A valine sits on a strand of the target, just ahead of a loop with two glycines in a row, offering a small greasy patch beside exposed backbone. It belongs to a DUF4440 domain-containing protein from Acidobacteriota, and the sequence shown may be just one domain of it.

Target: MSELVLYFFAGDPHMRLAGMCTVLLCAAGLAMAQDSDASIQGKIIALEKLWNQAYKSADTKALDSILDESIVLINDDGSIQTKKEFLASVKASNAQEQQVAPEALKVNVHGNVAIASGVLRVKGVEGGKPYTRRERFVDTWLHKGENWVCIATNATPIH

Starting minibinder: NGEIDALKKIIGRKKARLRGLKRQNAAEPSEEVRKQITDAEIFIEILQEDLAEEQEKAREAAQ

This is the structural model for those sequences.
């Protein structure tokens, strides 16, 4: 029974047609996955803009939703923060400094990981004088369950 | 618009802080607090200019 059924299953024309239908369904699934890379880029760009807006407005609830609990956050001075420390610093901030919307956003998709880079301009006032500085960032996003969350971020000053 | 909403929220928070600083300085004058008031006033003006720019971009996109 098992040996004969296995042979007919492998060589049966009905089984080959079922195999072709399965292959067609898999091919259709692969085509949908290919289109999702462009969709993922759009999602990550939107998340980077959301991050900037939430940071500006001290919206720690929004930041909490897009940052992984284990995020590694390296500031432009080389200091490191946990998620909890970062959220606390955002809420407590009295700095006369504001990040401008990110520019030169580029997103590279690698399956369930996306690497985003860009440039932030920071505007501020100190001692009665306006200033501007720039930093380049790289963010690592992970698809986790139904959502994308940032698991690593690093910024470097640029001139 | 998310950028307009974010700017409005920040301007509101900075204005509330500025009112508190002005009350503090009226009760107990301080050079340090006066410097913070000056910086806050300048920064709010910068944010208001950024908000006006974003509102103009939104109006142009809607035409």
């Amino acid at each position: 029974m098992s040996e004969l059924v296995l042979y007919f299953f492998a060589g049966d024309p009905h089984m080959r047609l079922a195999g072709m239908c399965t292959v067609l369904l898999c091919a259709a699934g692969l085509a949908m996955a290919q289109d999702s890379d462009a969709s993922i880029q759009g999602k990550i760009i939107a998340l980077e803009k959301l991050w900037n807006q939430a940071y500006k407005s001290a919206d720690t609830k929004a930041l909490d939703s897009i940052l992984d609990e284990s995020i590694v956050l390296i500031n432009d001075d080389g200091s490191i923060q946990t998620k909890k420390e970062f959220l606390a610093s955002v809420k407590a901030s009295n700095a006369q400094e504001q990040q401008v919307a990110p520019e030169a956003l580029k997103v590279n998709v690698h399956g369930n990981v996306a690497i985003a880079s860009g440039v932030l301009r920071v505007k501020g006032v100190e001692g009665g004088k306006p200033y501007t500085r720039r930093e380049r960032f790289v963010d690592t996003w992970l698809h986790k369950g139904e959502n994308w969350v940032c698991i690593a971020t690093n910024a470097t000053p640029i001139h | 618009n998310g950028e307009i909403d974010a700017l409005k929220k920040i301007i509101g928070r900075k204005k509330a802080r500025l009112r508190g600083l002005k009350r503090q300085n009226a009760a107990e004058p301080s050079e340090e607090v006066r410097k913070q008031i000056t910086d806050a006033e300048i920064f709010i003006e910068i944010l208001q200019e950024d908000l006006a720019e974003e509102q103009e971009k939104a109006r142009e996109a809607a035409q």

Every structure and every change in binding described here is a computed prediction, with no laboratory measurement behind it.

The binder uses two helices. Helix 1 runs past the target's helical Q53, K56 and S57 toward the loop at A95. Helix 2 lies against the strands carrying Q98 and that valine, V125. Each step makes substitutions in the baseline, the best binder so far.

The first step combines G2V and I42K, and is predicted to weaken binding. G2 only grazes the target's Q53, while I42 rests on its V125 and G128. The variant has no reliable pose. A charge on that nonpolar patch is a plausible cause, though the two substitutions are not separated.

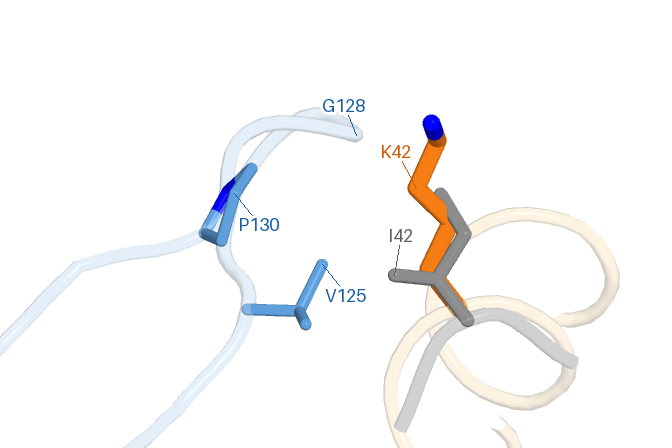
I42K near the target's V125, G128 and P130, with the old side chain gray, the new one orange and target residues blue. Throughout, dashed lines are the polar contacts of just the one model drawn; the description keeps to bonds found in a majority of the models.

With F43V, predicted affinity falls sharply. The phenylalanine spans the target's Q96, E97, Q98, G124 and V125, and with valine the binder cannot be placed with confidence. Valine is also hydrophobic, but probably too short to reach across this surface.

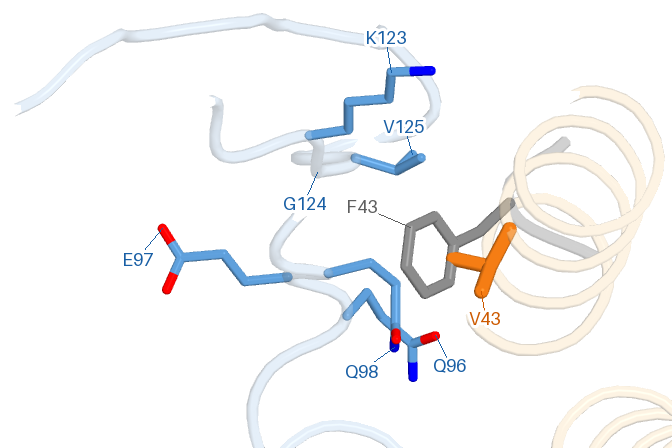
F43V among the target's Q96, E97, Q98, G124 and V125.

K35R leaves predicted binding about the same. Neither side chain at this helix 2 position holds a steady contact with the target, and the charge is preserved. The starting design remains the baseline.

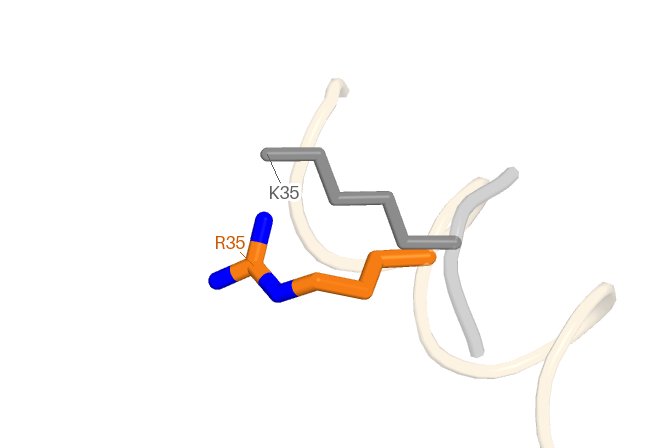
K35R, with no target residue close enough to draw.

Together, K14P and I42S are predicted to impair binding severely. K14 donates a hydrogen bond to the backbone of the target's A95, and I42 covers V125. Proline cannot make that bond and tends to disrupt a helix, while serine offers little nonpolar surface. Either could explain why no dependable pose emerges.

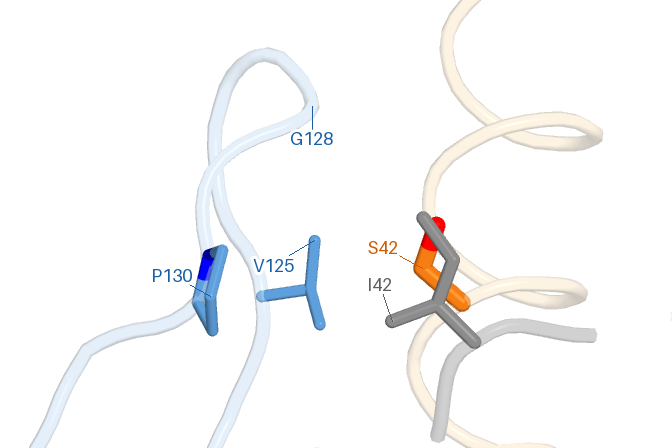
I42S beside the target's V125, G128 and P130.

Next come I10R, D39K and I46A, and predicted affinity drops steeply. In the baseline, I10 leans on the target's K56, I46 touches P130, and D39 lies against V125 and E126 while hydrogen bonding to the backbone of G127 and G128. Lysine cannot accept hydrogen bonds from backbone amides, but the variant's pose is uncertain and all three substitutions remain suspects.

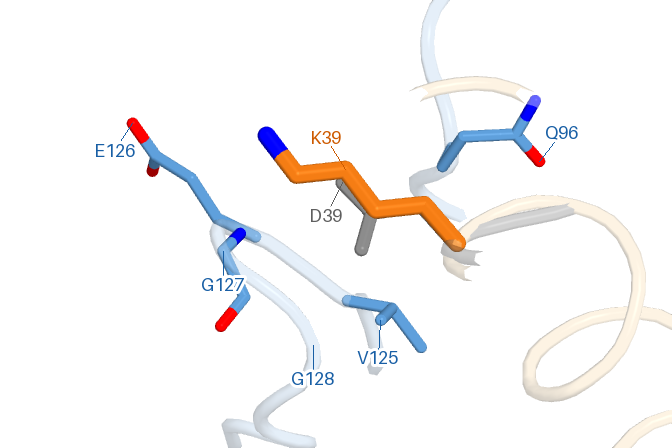
D39K, laid onto the earlier design's pose, near the target's V125, E126, G127 and G128.

I10E alone is predicted to weaken binding. A glutamate might seem a natural partner for the target's K56, yet no convincing complex forms. The isoleucine probably uses the lysine's hydrocarbon stem, so a nearby charge need not call for its opposite.

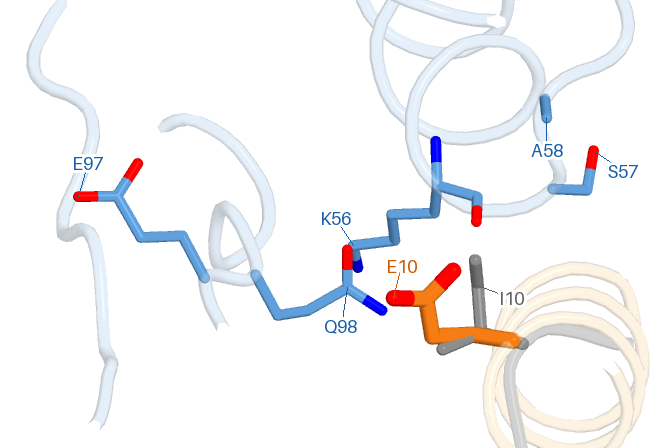
I10E near the target's K56, S57 and Q98.

R13K makes little difference to predicted affinity. The arginine on helix 1 only brushes the target's S57, A58 and K91, whereas lysine hydrogen bonds to the S57 backbone. An exposed bond like this may gain little over bonding with water, and R13 stays.

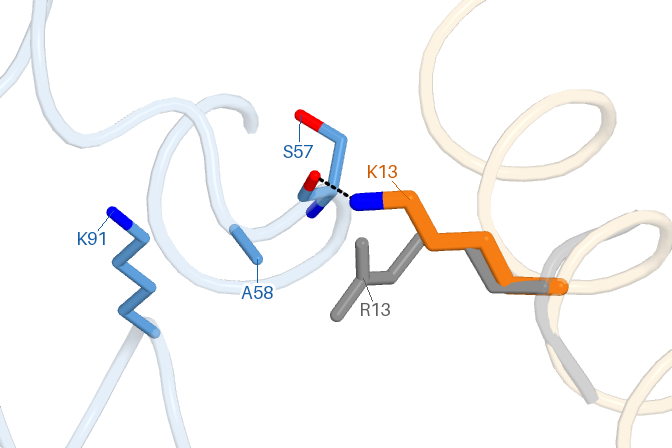
R13K beside the target's S57, A58 and K91.

Predicted binding also holds level with I46M. The contact moves from the target's P130 to its K123, apparently trading one modest patch of packing for another. The baseline keeps isoleucine.

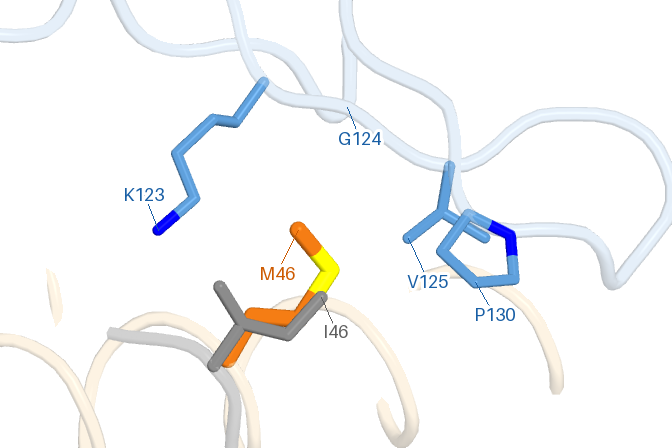
I46M near the target's K123, V125 and P130.

After E3P, predicted affinity is essentially unchanged. The salt bridge from E3 to the target's K56 disappears, as does the contact between the binder's A6 and the target's Q53. Both seem dispensable, and proline is often tolerated in a helix's first turn. The substitution is not kept.

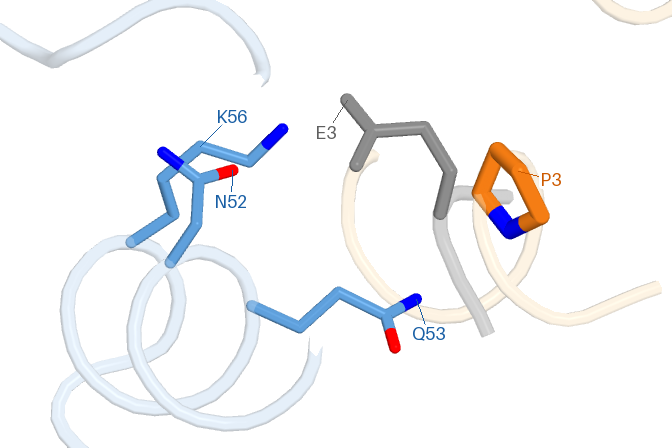
E3P near the target's N52, Q53 and K56.

A6N, I10W and D39T in combination are predicted to impair binding. They alter the contacts with the target's Q53, K56 and glycine loop at once, and leave the pose unresolved. Crowding along helix 1 and loss of the aspartate's charge are both possible reasons.

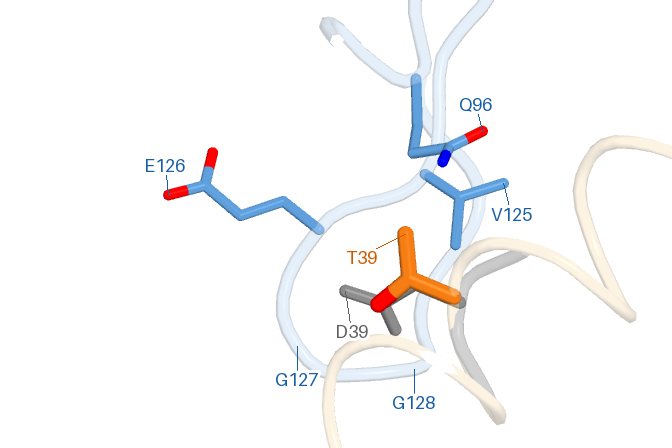
D39T, laid onto the earlier design's pose, by the target's V125, E126, G127 and G128.

Pairing K14R with F43L is predicted to strengthen binding. Arginine keeps the lysine's bond to the target's A95 backbone, packs against that residue, and adds hydrogen bonds to the E97 backbone and to Q98. Leucine covers less than phenylalanine, retaining only V125. Elsewhere on the binder, I10 gains the target's Q98 and R17 loses its N94. Arginine's broad head, which donates in several directions, may suit this stretch, and leucine may leave it room, but neither is tested alone. Both enter the baseline.

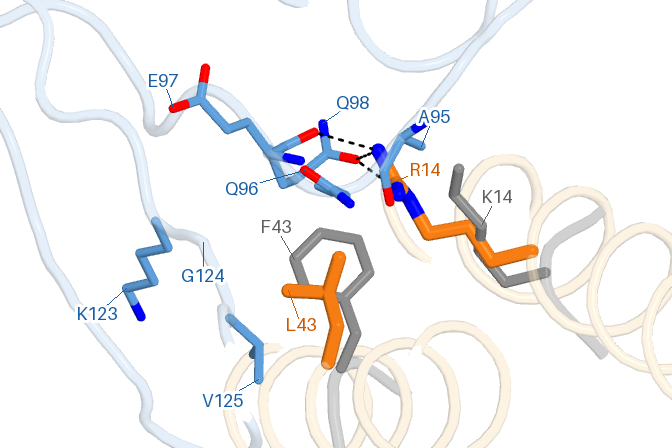
F43L and K14R with the target's A95, E97, Q98 and V125.

Predicted affinity rises again with I10V. Valine touches the target's K56 and Q98 just as isoleucine does, so the contacts do not explain the gain. A smaller nonpolar side chain may simply fit more easily. V10 is carried forward.

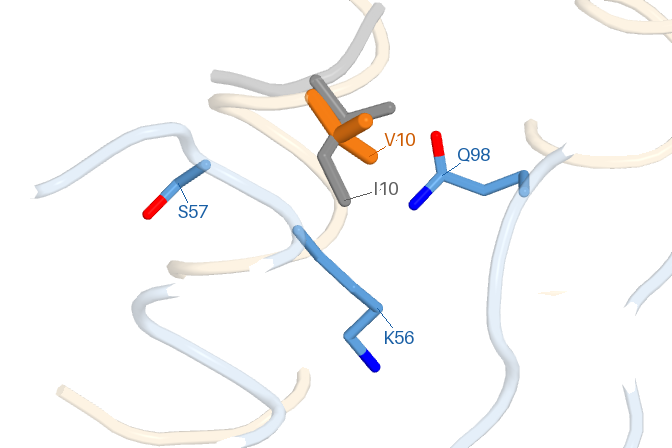
I10V by the target's K56, S57 and Q98.

G2P, R14S and R17Y together are predicted to weaken binding greatly. Serine keeps the bond to the target's A95 backbone but loses arginine's links to N94, E97 and Q98. Tyrosine preserves R17's packing on A95 and adds packing and a hydrogen bond with Q96, while binder positions 2 and 6 lose touch with the target's Q53. The shortened side chain at 14 is the likeliest cause, though it is not isolated.

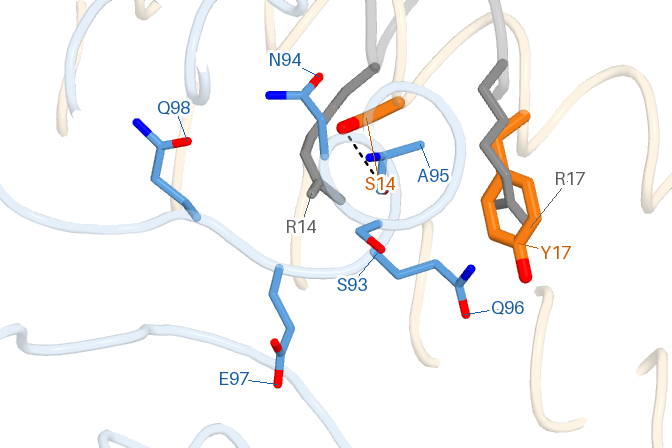
R14S and R17Y along the target's N94, A95, Q96, E97 and Q98.

The following step joins R17Y with E45K and L47I, and is predicted to improve binding. This time the tyrosine has no steady contact, giving up R17's hold on the target's A95. Position 45 stays clear of the target, and I47 sits on Q98 as leucine did. The contacts offer no clear explanation, and all three pass into the baseline.

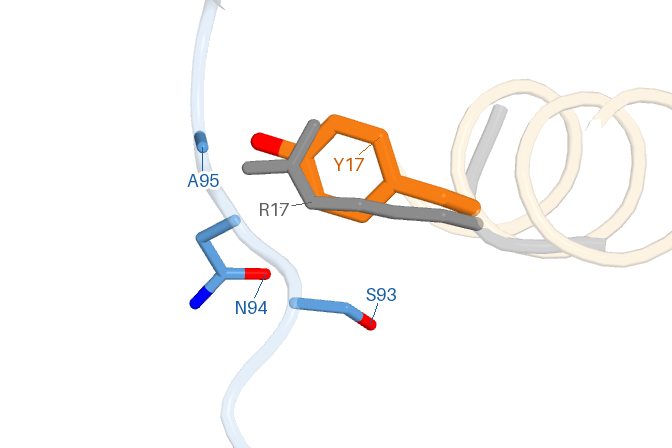
R17Y near the target's S93, N94 and A95.

With R14Q, D39A and L43K, predicted affinity plunges and no trustworthy pose remains. Glutamine is shorter than arginine and uncharged, alanine has no side chain group to bond with the target's glycine loop, and lysine brings a charge to where leucine meets the target's E97 and V125. Any of these could be costly.

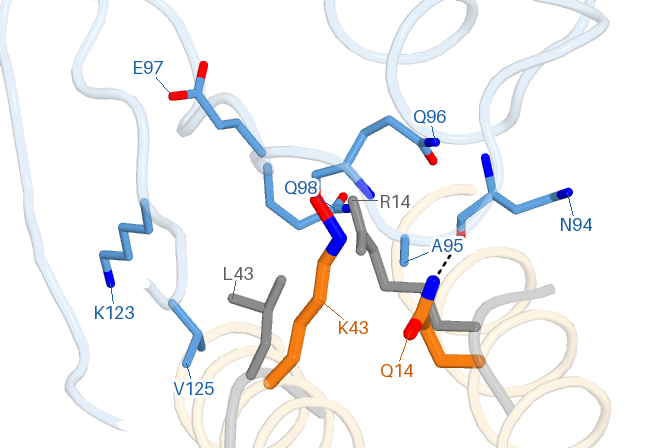
L43K and R14Q near the target's A95, E97, Q98 and V125.

G2A, L43S and D50E are predicted to impair binding heavily. Alanine, like glycine, skims the target's Q53, and E50 keeps the salt bridge to K123 while adding a hydrogen bond to Q98. Serine, however, loses E97 and hardly reaches V125. The binder's R14 also lets go of the target's E97 and Q98, packing on A95 instead. New polar contacts, including one from the binder's E3 to Q53, seem unable to offset a loosened center.

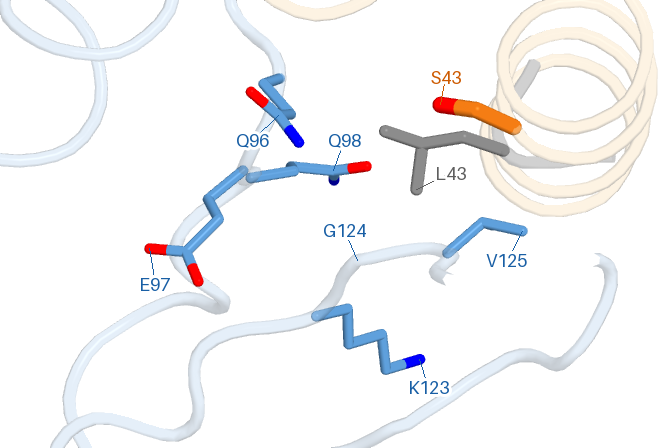
L43S facing the target's E97, Q98 and V125.

On its own, D39S is predicted to weaken binding. Serine still touches the target's V125 but loses E126 and the backbone bonds to G127 and G128, and the binder's I46 shifts from P130 to K123. This suggests the loop favors a carboxylate with enough reach to meet its amides.

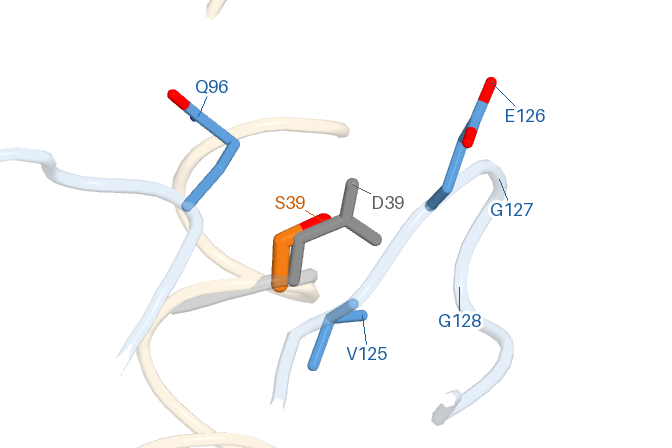
D39S at the target's V125, E126, G127 and G128.

A6Y brings a large fall in predicted affinity. Tyrosine extends alanine's contact with the target's Q53 to S57, but the binder's K9 loses S57, and V10 and R14 no longer pack on Q98. The bulky ring probably wedges helix 1 away from the surface.

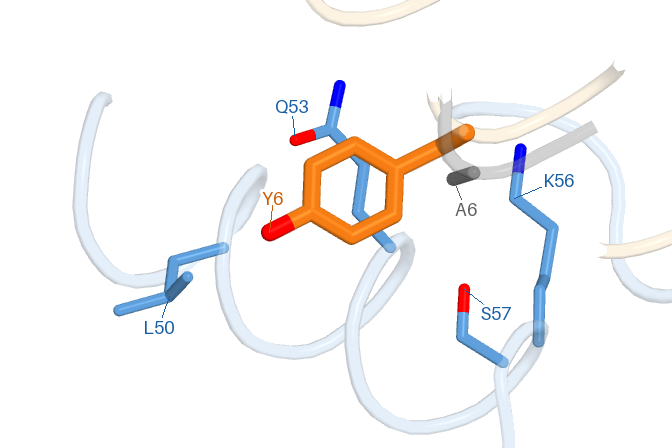
A6Y against the target's Q53, K56 and S57.

The best design overall carries I10V, K14R, R17Y, F43L, E45K and L47I. Its modelled interface is confident, and it is predicted to bind far more strongly than the start.

Final minibinder: NGEIDALKKVIGRRKAYLRGLKRQNAAEPSEEVRKQITDAEILIKIIQEDLAEEQEKAREAAQ

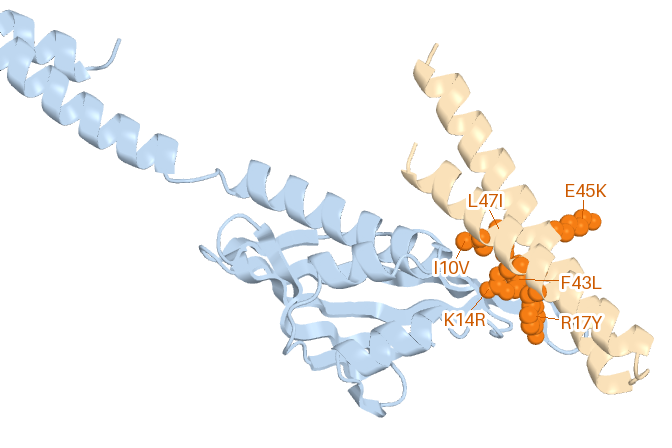
The final complex, with the target pale blue, the binder pale orange and side chains that differ from the start as orange spheres.

Against this target, the predictions favor a nonpolar center flanked by hydrogen bonds to exposed backbone. On helix 2, that means aspartate at 39 for the target's G127 and G128, and a substantial hydrophobic side chain at 43 over V125, with leucine accompanied by R14. Isoleucines at 42 and 47 extend the packing, though neither is tested alone. On helix 1, they favor arginine at 14 for the target's A95, E97 and Q98, a compact valine at 10 against K56 and Q98, and a small residue at 6 facing Q53.

Binder positions 3, 13, 35 and 46 tolerate the substitutions tried, and D50's salt bridge to the target's K123 is present without being shown to be essential. The predictions argue against bulk at 6, charge at 10, loss of the carboxylate at 39, shorter side chains at 14, and small or charged residues at 42 and 43, with the evidence at 14 and 42 coming only from combined substitutions.